A lone phenylalanine stands out among the leucines and isoleucines of a largely helical site on the target, a DUF7674 family protein from Proteiniphilum.

Target: MKPRLDQYFKRWIPEAYSYDITNKEIDKEVEDYKILHYLGWFCAKHFGELKASEILKMITSLYESEDLFIQNAIENEFLTVLTFNLGVDNLIEIIKTLPQDLQTVYIKVLLEITKEKKI

Starting 64-residue minibinder: SPYPSREHREKFAAVIATPEELAAIADPEERYAALERGELSGEERLSLGIDIIYLFDEFRKRAQ

All structures here are computed predictions, and the outcomes come from evaluating their interfaces, not from measurements. Each mutant is compared with the template, the best design so far, which is replaced only when a mutant ranks higher. Mutations are always in the binder, and the residues they touch are the target's.

## Mutant 1

Ser5 sits in a loop with no steady target contact. What does Ser5Ala do?

Result: The mutant ranks about level. Alanine finds no partner either, and serine stays.

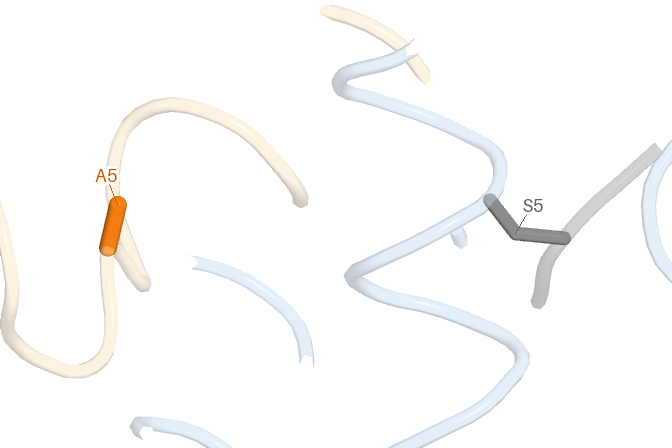
Ser5Ala, with no target residue near enough to draw; close-ups show old side chains gray, new ones orange and target residues blue. Each close-up shows one of several predicted models, with close polar atoms joined by dashes; some don't hold up in repeat predictions, and the text doesn't count them.

## Mutant 2

Leu46, in helix 3, lies against Ile95 and Lys96. How does Leu46Ala fare?

Result: It ranks lower. Alanine only grazes Ile95 and Gln103, the binder shifts, and its Phe59 leaves Lys117 and Lys118. Leucine's bulk probably helps seat the helix.

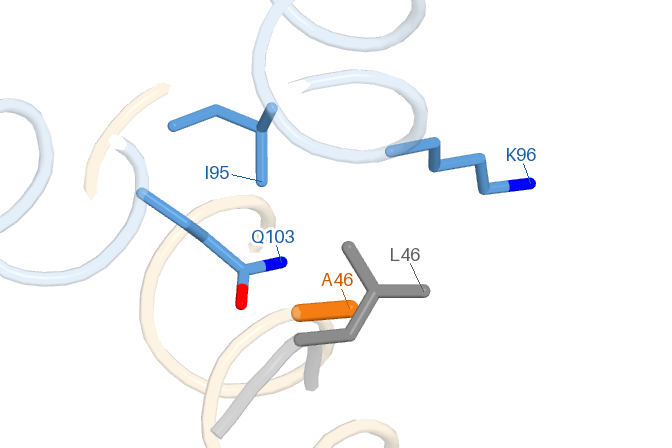
Leu46Ala beside target Ile95, Lys96 and Gln103.

## Mutant 3

Neither Phe12 in helix 1 nor Glu36 in helix 2 steadily touches the target. What follows from Phe12His with Glu36Gln?

Result: The pair comes out ahead in the prediction, and both mutations enter the template. Neither new residue makes a lasting contact, so the contacts do not explain the gain.

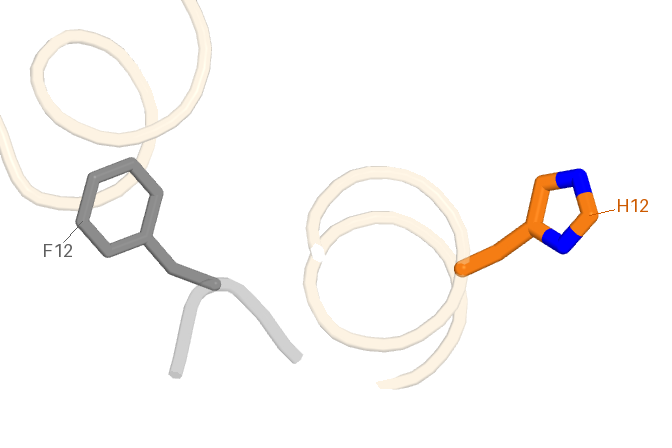
Phe12His, with no target residue close enough to show.

## Mutant 4

Leu35 in helix 2 meets Thr104 and Ile107, while Ile53 in helix 3 nestles among Leu91, Ile92, Ile95 and Leu110. What happens with Leu35Tyr and Ile53Leu?

Result: This mutant ranks far lower. Tyr35 hydrogen-bonds to Thr104 but loses Ile107. Leu53 keeps the same partners, while binder Phe56 loses Leu91. Either mutation could disturb the hydrophobic fit.

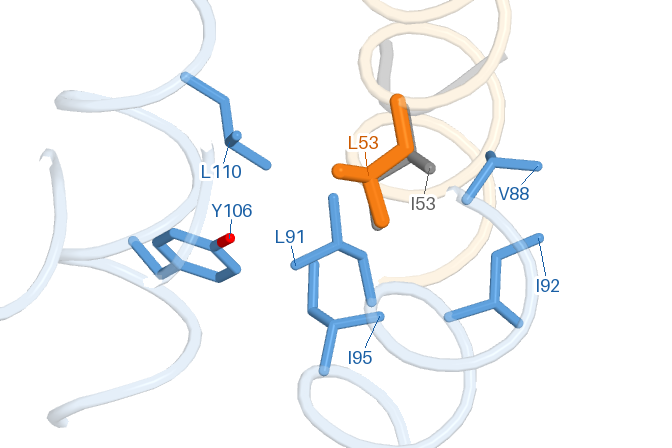
Ile53Leu among target Leu91, Ile92, Ile95 and Leu110.

## Mutant 5

In helix 3, Ile52 rests on Leu110 and Leu111, and Arg60 hydrogen-bonds to the Leu86 backbone. How do Ile52Trp and Arg60Gln compare?

Result: They come out far behind, and the binder cannot be placed reliably. Tryptophan may be too bulky, or glutamine too short to reach the backbone.

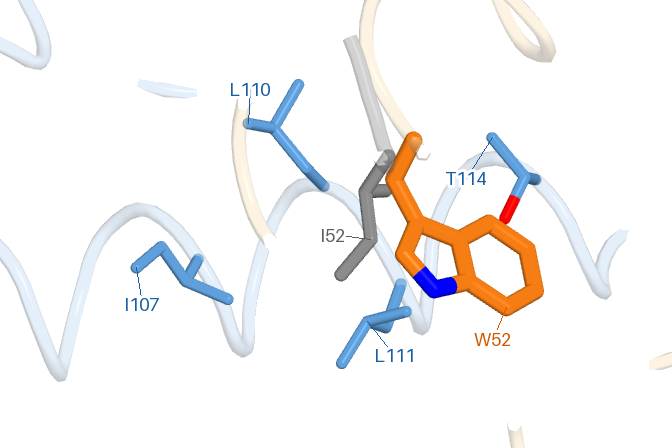
Ile52Trp with target Ile107, Leu110, Leu111 and Thr114.

## Mutant 6

Glu29 in helix 2 touches Leu111 and forms a salt bridge with Lys115. In helix 3, Leu48 meets Ile107 and Arg62 has no steady partner. What do Glu29Asp, Leu48Val and Arg62Phe do?

Result: The design ranks much lower. Asp29 and Phe62 hold no contact, Val48 just brushes Ile107, and the binder shifts, its Tyr32 losing Ile107 and Lys108. The shorter side chains at 29 and 48 plausibly lack reach.

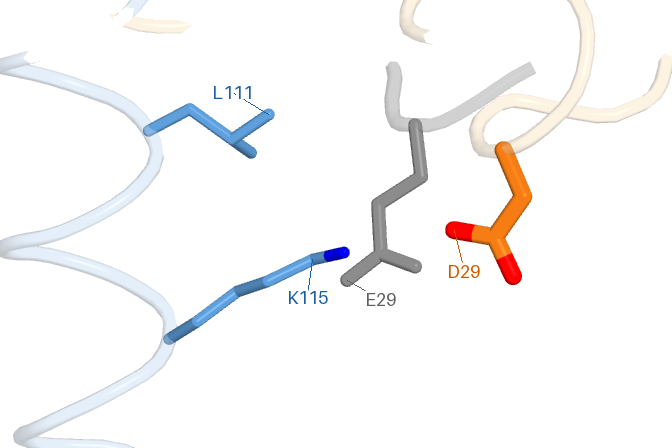
Glu29Asp with target Leu111 and Lys115.

## Mutant 7

Pro19 in helix 2 has no steady contact, and Leu35 touches Thr104 and Ile107. Arg45 in helix 3 lies along Gln100 and Ile107 and hydrogen-bonds to Gln103. Where do Pro19Ile, Leu35Gln and Arg45Leu land?

Result: They fall far behind the template. Ile19 reaches Thr104, Ile107 and Lys108, Gln35 hydrogen-bonds to Thr104, and Leu45 meets Gln103, Thr104 and Ile107. However, the binder moves, and losing its hydrogen bond to Gln103 and salt bridge to Lys115 may outweigh these contacts.

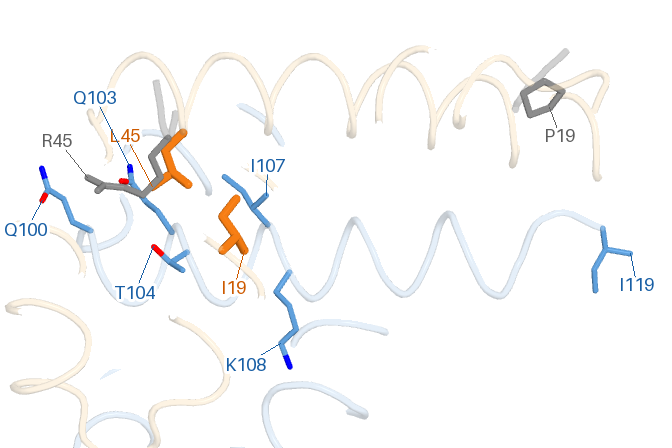
Arg45Leu and Pro19Ile near target Gln100, Gln103, Thr104, Ile107 and Lys108.

## Mutant 8

Tyr32, in helix 2, covers Ile107, Lys108 and Leu111. What is the effect of Tyr32Lys?

Result: It ranks far lower. Lysine keeps only Leu111, which binder Glu29 loses, although binder Ile53 gains Val88. A flexible, positive chain probably replaces a broad ring poorly, especially beside target Lys108.

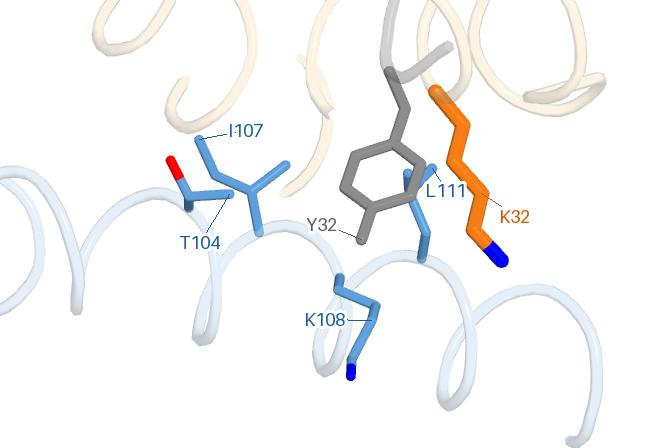
Tyr32Lys with target Thr104, Ile107, Lys108 and Leu111.

## Mutant 9

Along helix 3, Ile52 contacts Leu110 and Leu111, Phe59 contacts Thr114 and Lys117, and Arg60 bonds to the Leu86 backbone. What comes of Ile52Glu, Phe59Tyr and Arg60Gln?

Result: The prediction puts them far behind and yields no trustworthy arrangement of the complex. Burying a charge against leucines is a likely cost, though Arg60Gln, shared with mutant 5, or Phe59Tyr could contribute.

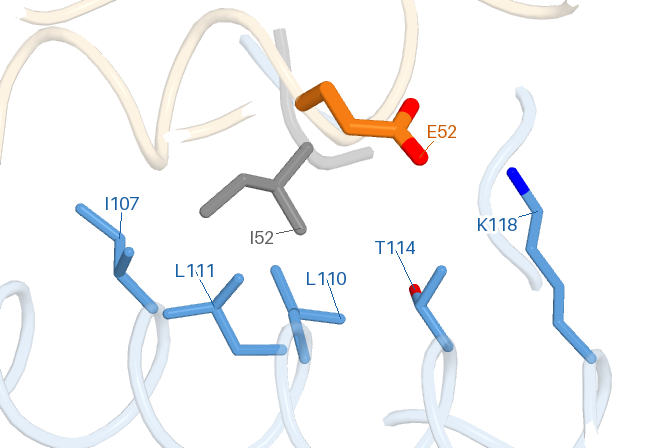
Ile52Glu near target Ile107, Leu110, Leu111 and Thr114.

## Mutant 10

Arg45 engages Gln100, Gln103 and Ile107, Ile53 sits among Leu91, Ile92, Ile95 and Leu110, and Arg60 reaches the Leu86 backbone. How do Arg45Lys, Ile53Leu and Arg60Leu perform?

Result: Together they rank much lower. Lys45 hydrogen-bonds to Thr104 instead, Leu53 keeps its neighbours, and Leu60 has no steady partner. The binder shifts, picking up target Tyr38, Trp41 and the Phe84 backbone while its Glu29 and Tyr32 lose packing. The missing arginine hydrogen bonds may matter, as may Ile53Leu, shared with mutant 4.

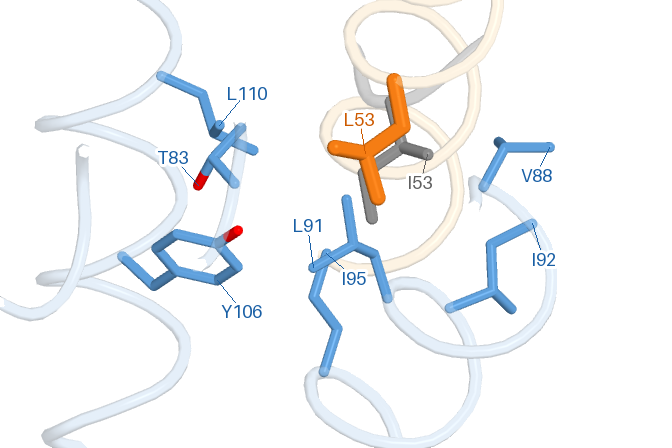
Ile53Leu amid target Val88, Leu91, Ile92, Ile95 and Leu110.

## Mutant 11

The template's Tyr32 spans Ile107, Lys108 and Leu111. What does Tyr32Ile change?

Result: The mutant comes out behind. Isoleucine touches only Leu111, and binder Glu29 loses Leu111 and its salt bridge to Lys115. Hydrophobicity alone seems insufficient here.

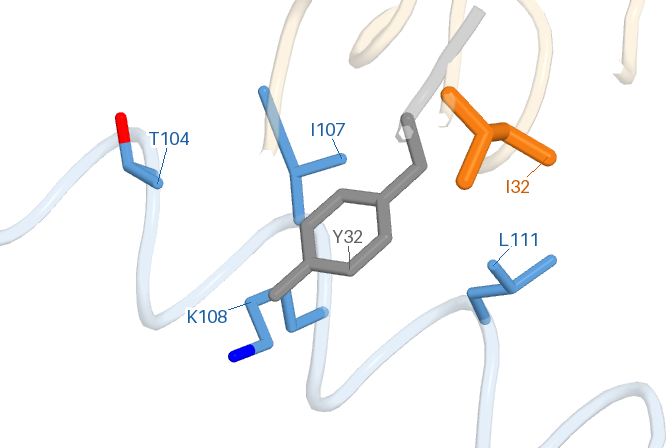
Tyr32Ile with target Thr104, Ile107, Lys108 and Leu111.

## Mutant 12

Leu48 touches Ile107, Ile53 faces the cluster around Leu91, and Arg60 bonds to the Leu86 backbone. What about Leu48Arg, Ile53Met and Arg60Tyr?

Result: This combination ranks far lower, with the binder's position uncertain. A charge beside Ile107, altered packing or a lost hydrogen bond could each be responsible.

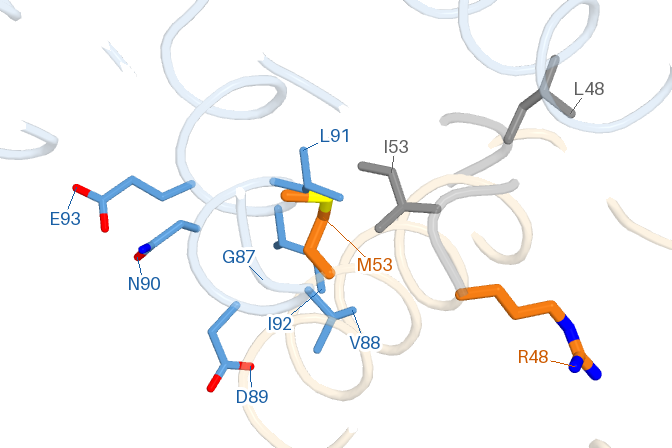
Ile53Met and Leu48Arg overlaid on the template's pose, with target Val88, Leu91 and Ile92.

## Mutant 13

Tyr32 lies over Ile107, Lys108 and Leu111, while Ala63, late in helix 3, has no steady contact. How do Tyr32Leu and Ala63Asn fare?

Result: They rank lower. Leu32 retains only Leu111, and Asn63 finds no partner. Binder Ile53 gains Val88, but binder Glu29 and Phe59 lose packing. Leucine, like isoleucine, probably covers too little of the patch.

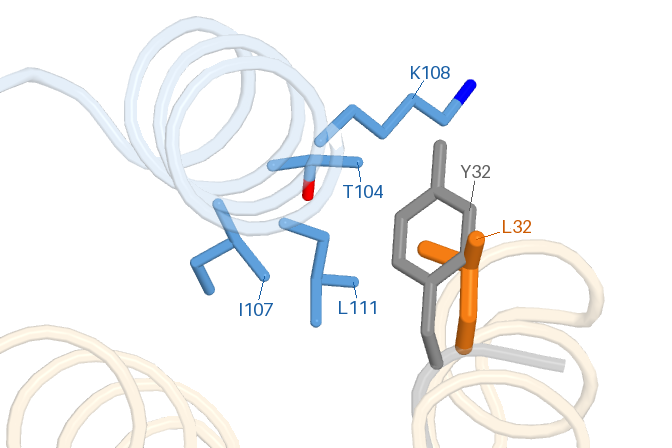
Tyr32Leu with target Thr104, Ile107, Lys108 and Leu111.

## Mutant 14

Ala26, in helix 2, makes no steady target contact. What does Ala26Arg do?

Result: It ranks higher and joins the template. Arg26 has no lasting partner itself, but binder Arg9 gains a salt bridge with Glu116, and binder Ile25 meets Lys115. The benefit appears indirect.

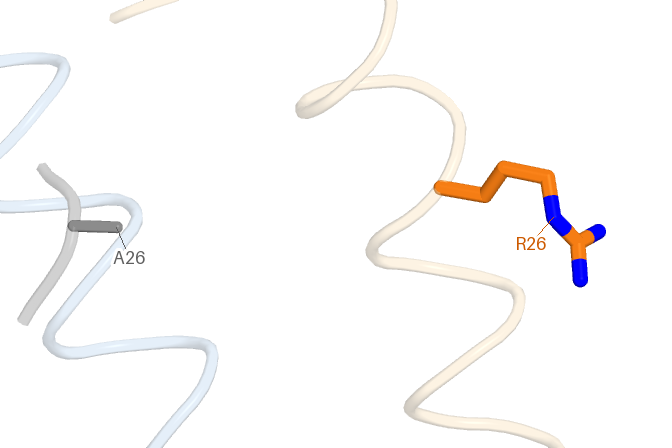
Ala26Arg, with no target residue within drawing range.

## Mutant 15

Lys11, in helix 1, also lacks a steady partner. How does Lys11Arg compare?

Result: The ranking is essentially unchanged, so lysine stays. Arg11 gains no contact, and binder Arg9 loses its packing against Glu116.

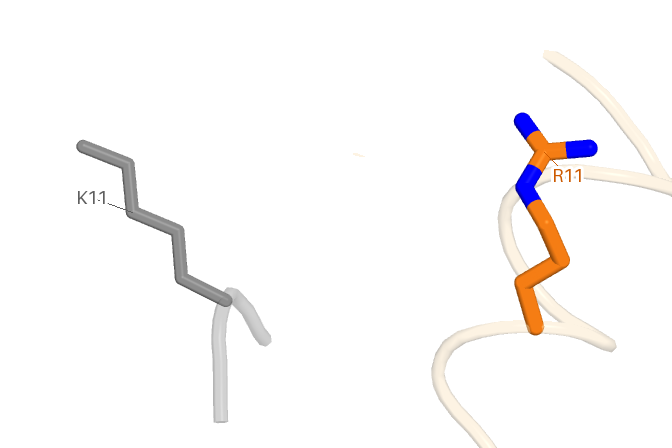
Lys11Arg, with no target residue near enough to show.

## Mutant 16

His8 in helix 1 has no steady contact, Pro28 in helix 2 grazes Leu111, and Tyr32 covers Ile107, Lys108 and Leu111. What follows from His8Leu, Pro28Leu and Tyr32Phe?

Result: The mutant comes out ahead, and all three mutations are kept. Leu8 settles against Phe84, Leu28 only skims Leu111, and Phe32 keeps tyrosine's partners, suggesting that the hydroxyl is dispensable. Elsewhere in the binder, His12 gains Ile113, while Leu46 loses Ile95 and Phe56 loses Thr114. The new hydrophobic contact with Phe84 may help, but no mutation was tested alone.

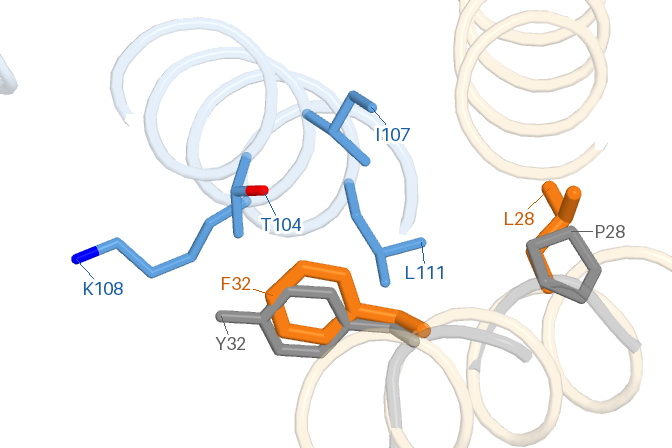
Tyr32Phe and Pro28Leu with target Thr104, Ile107, Lys108 and Leu111.

## What this target wants

Mutant 16 is the best design overall, ranking far higher than the start with a confidently predicted interface. It carries His8Leu, Phe12His, Ala26Arg, Pro28Leu, Tyr32Phe and Glu36Gln.

Final binder: SPYPSRELREKHAAVIATPEELAAIRDLEERFAALQRGELSGEERLSLGIDIIYLFDEFRKRAQ

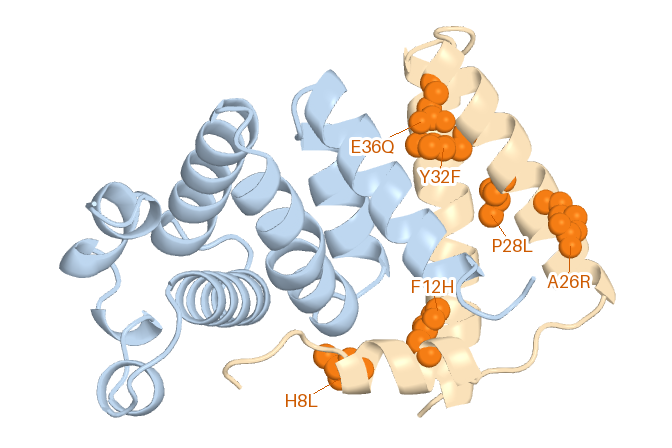
The final complex, with the target pale blue, the binder pale orange and side chains changed from the start as orange spheres.

The predictions favor keeping the hydrophobic face of binder helix 3: Leu46 against Lys96, Leu48 against Ile107, Ile52 against Leu110 and Leu111, Ile53 in the cluster around Leu91, and Phe56 against Phe84. Binder Arg45 and Arg60 flank this face with hydrogen bonds. Apart from Leu46, support for these positions comes from combined mutations or from contacts alone.

In helix 2, they favor an aromatic ring at 32 spanning Ile107, Lys108 and Leu111, and probably a glutamate at 29, long enough to reach Lys115. Gains come around this core, with Arg26, the His12 and Gln36 pair, and the combination that places Leu8 on Phe84.

The changes to avoid, by these predictions, are shrinking Leu46 to alanine and removing the ring at 32. Combinations that put charge or extra bulk into the hydrophobic face, or that replace Leu35, Ile53 or either flanking arginine, are also disfavored.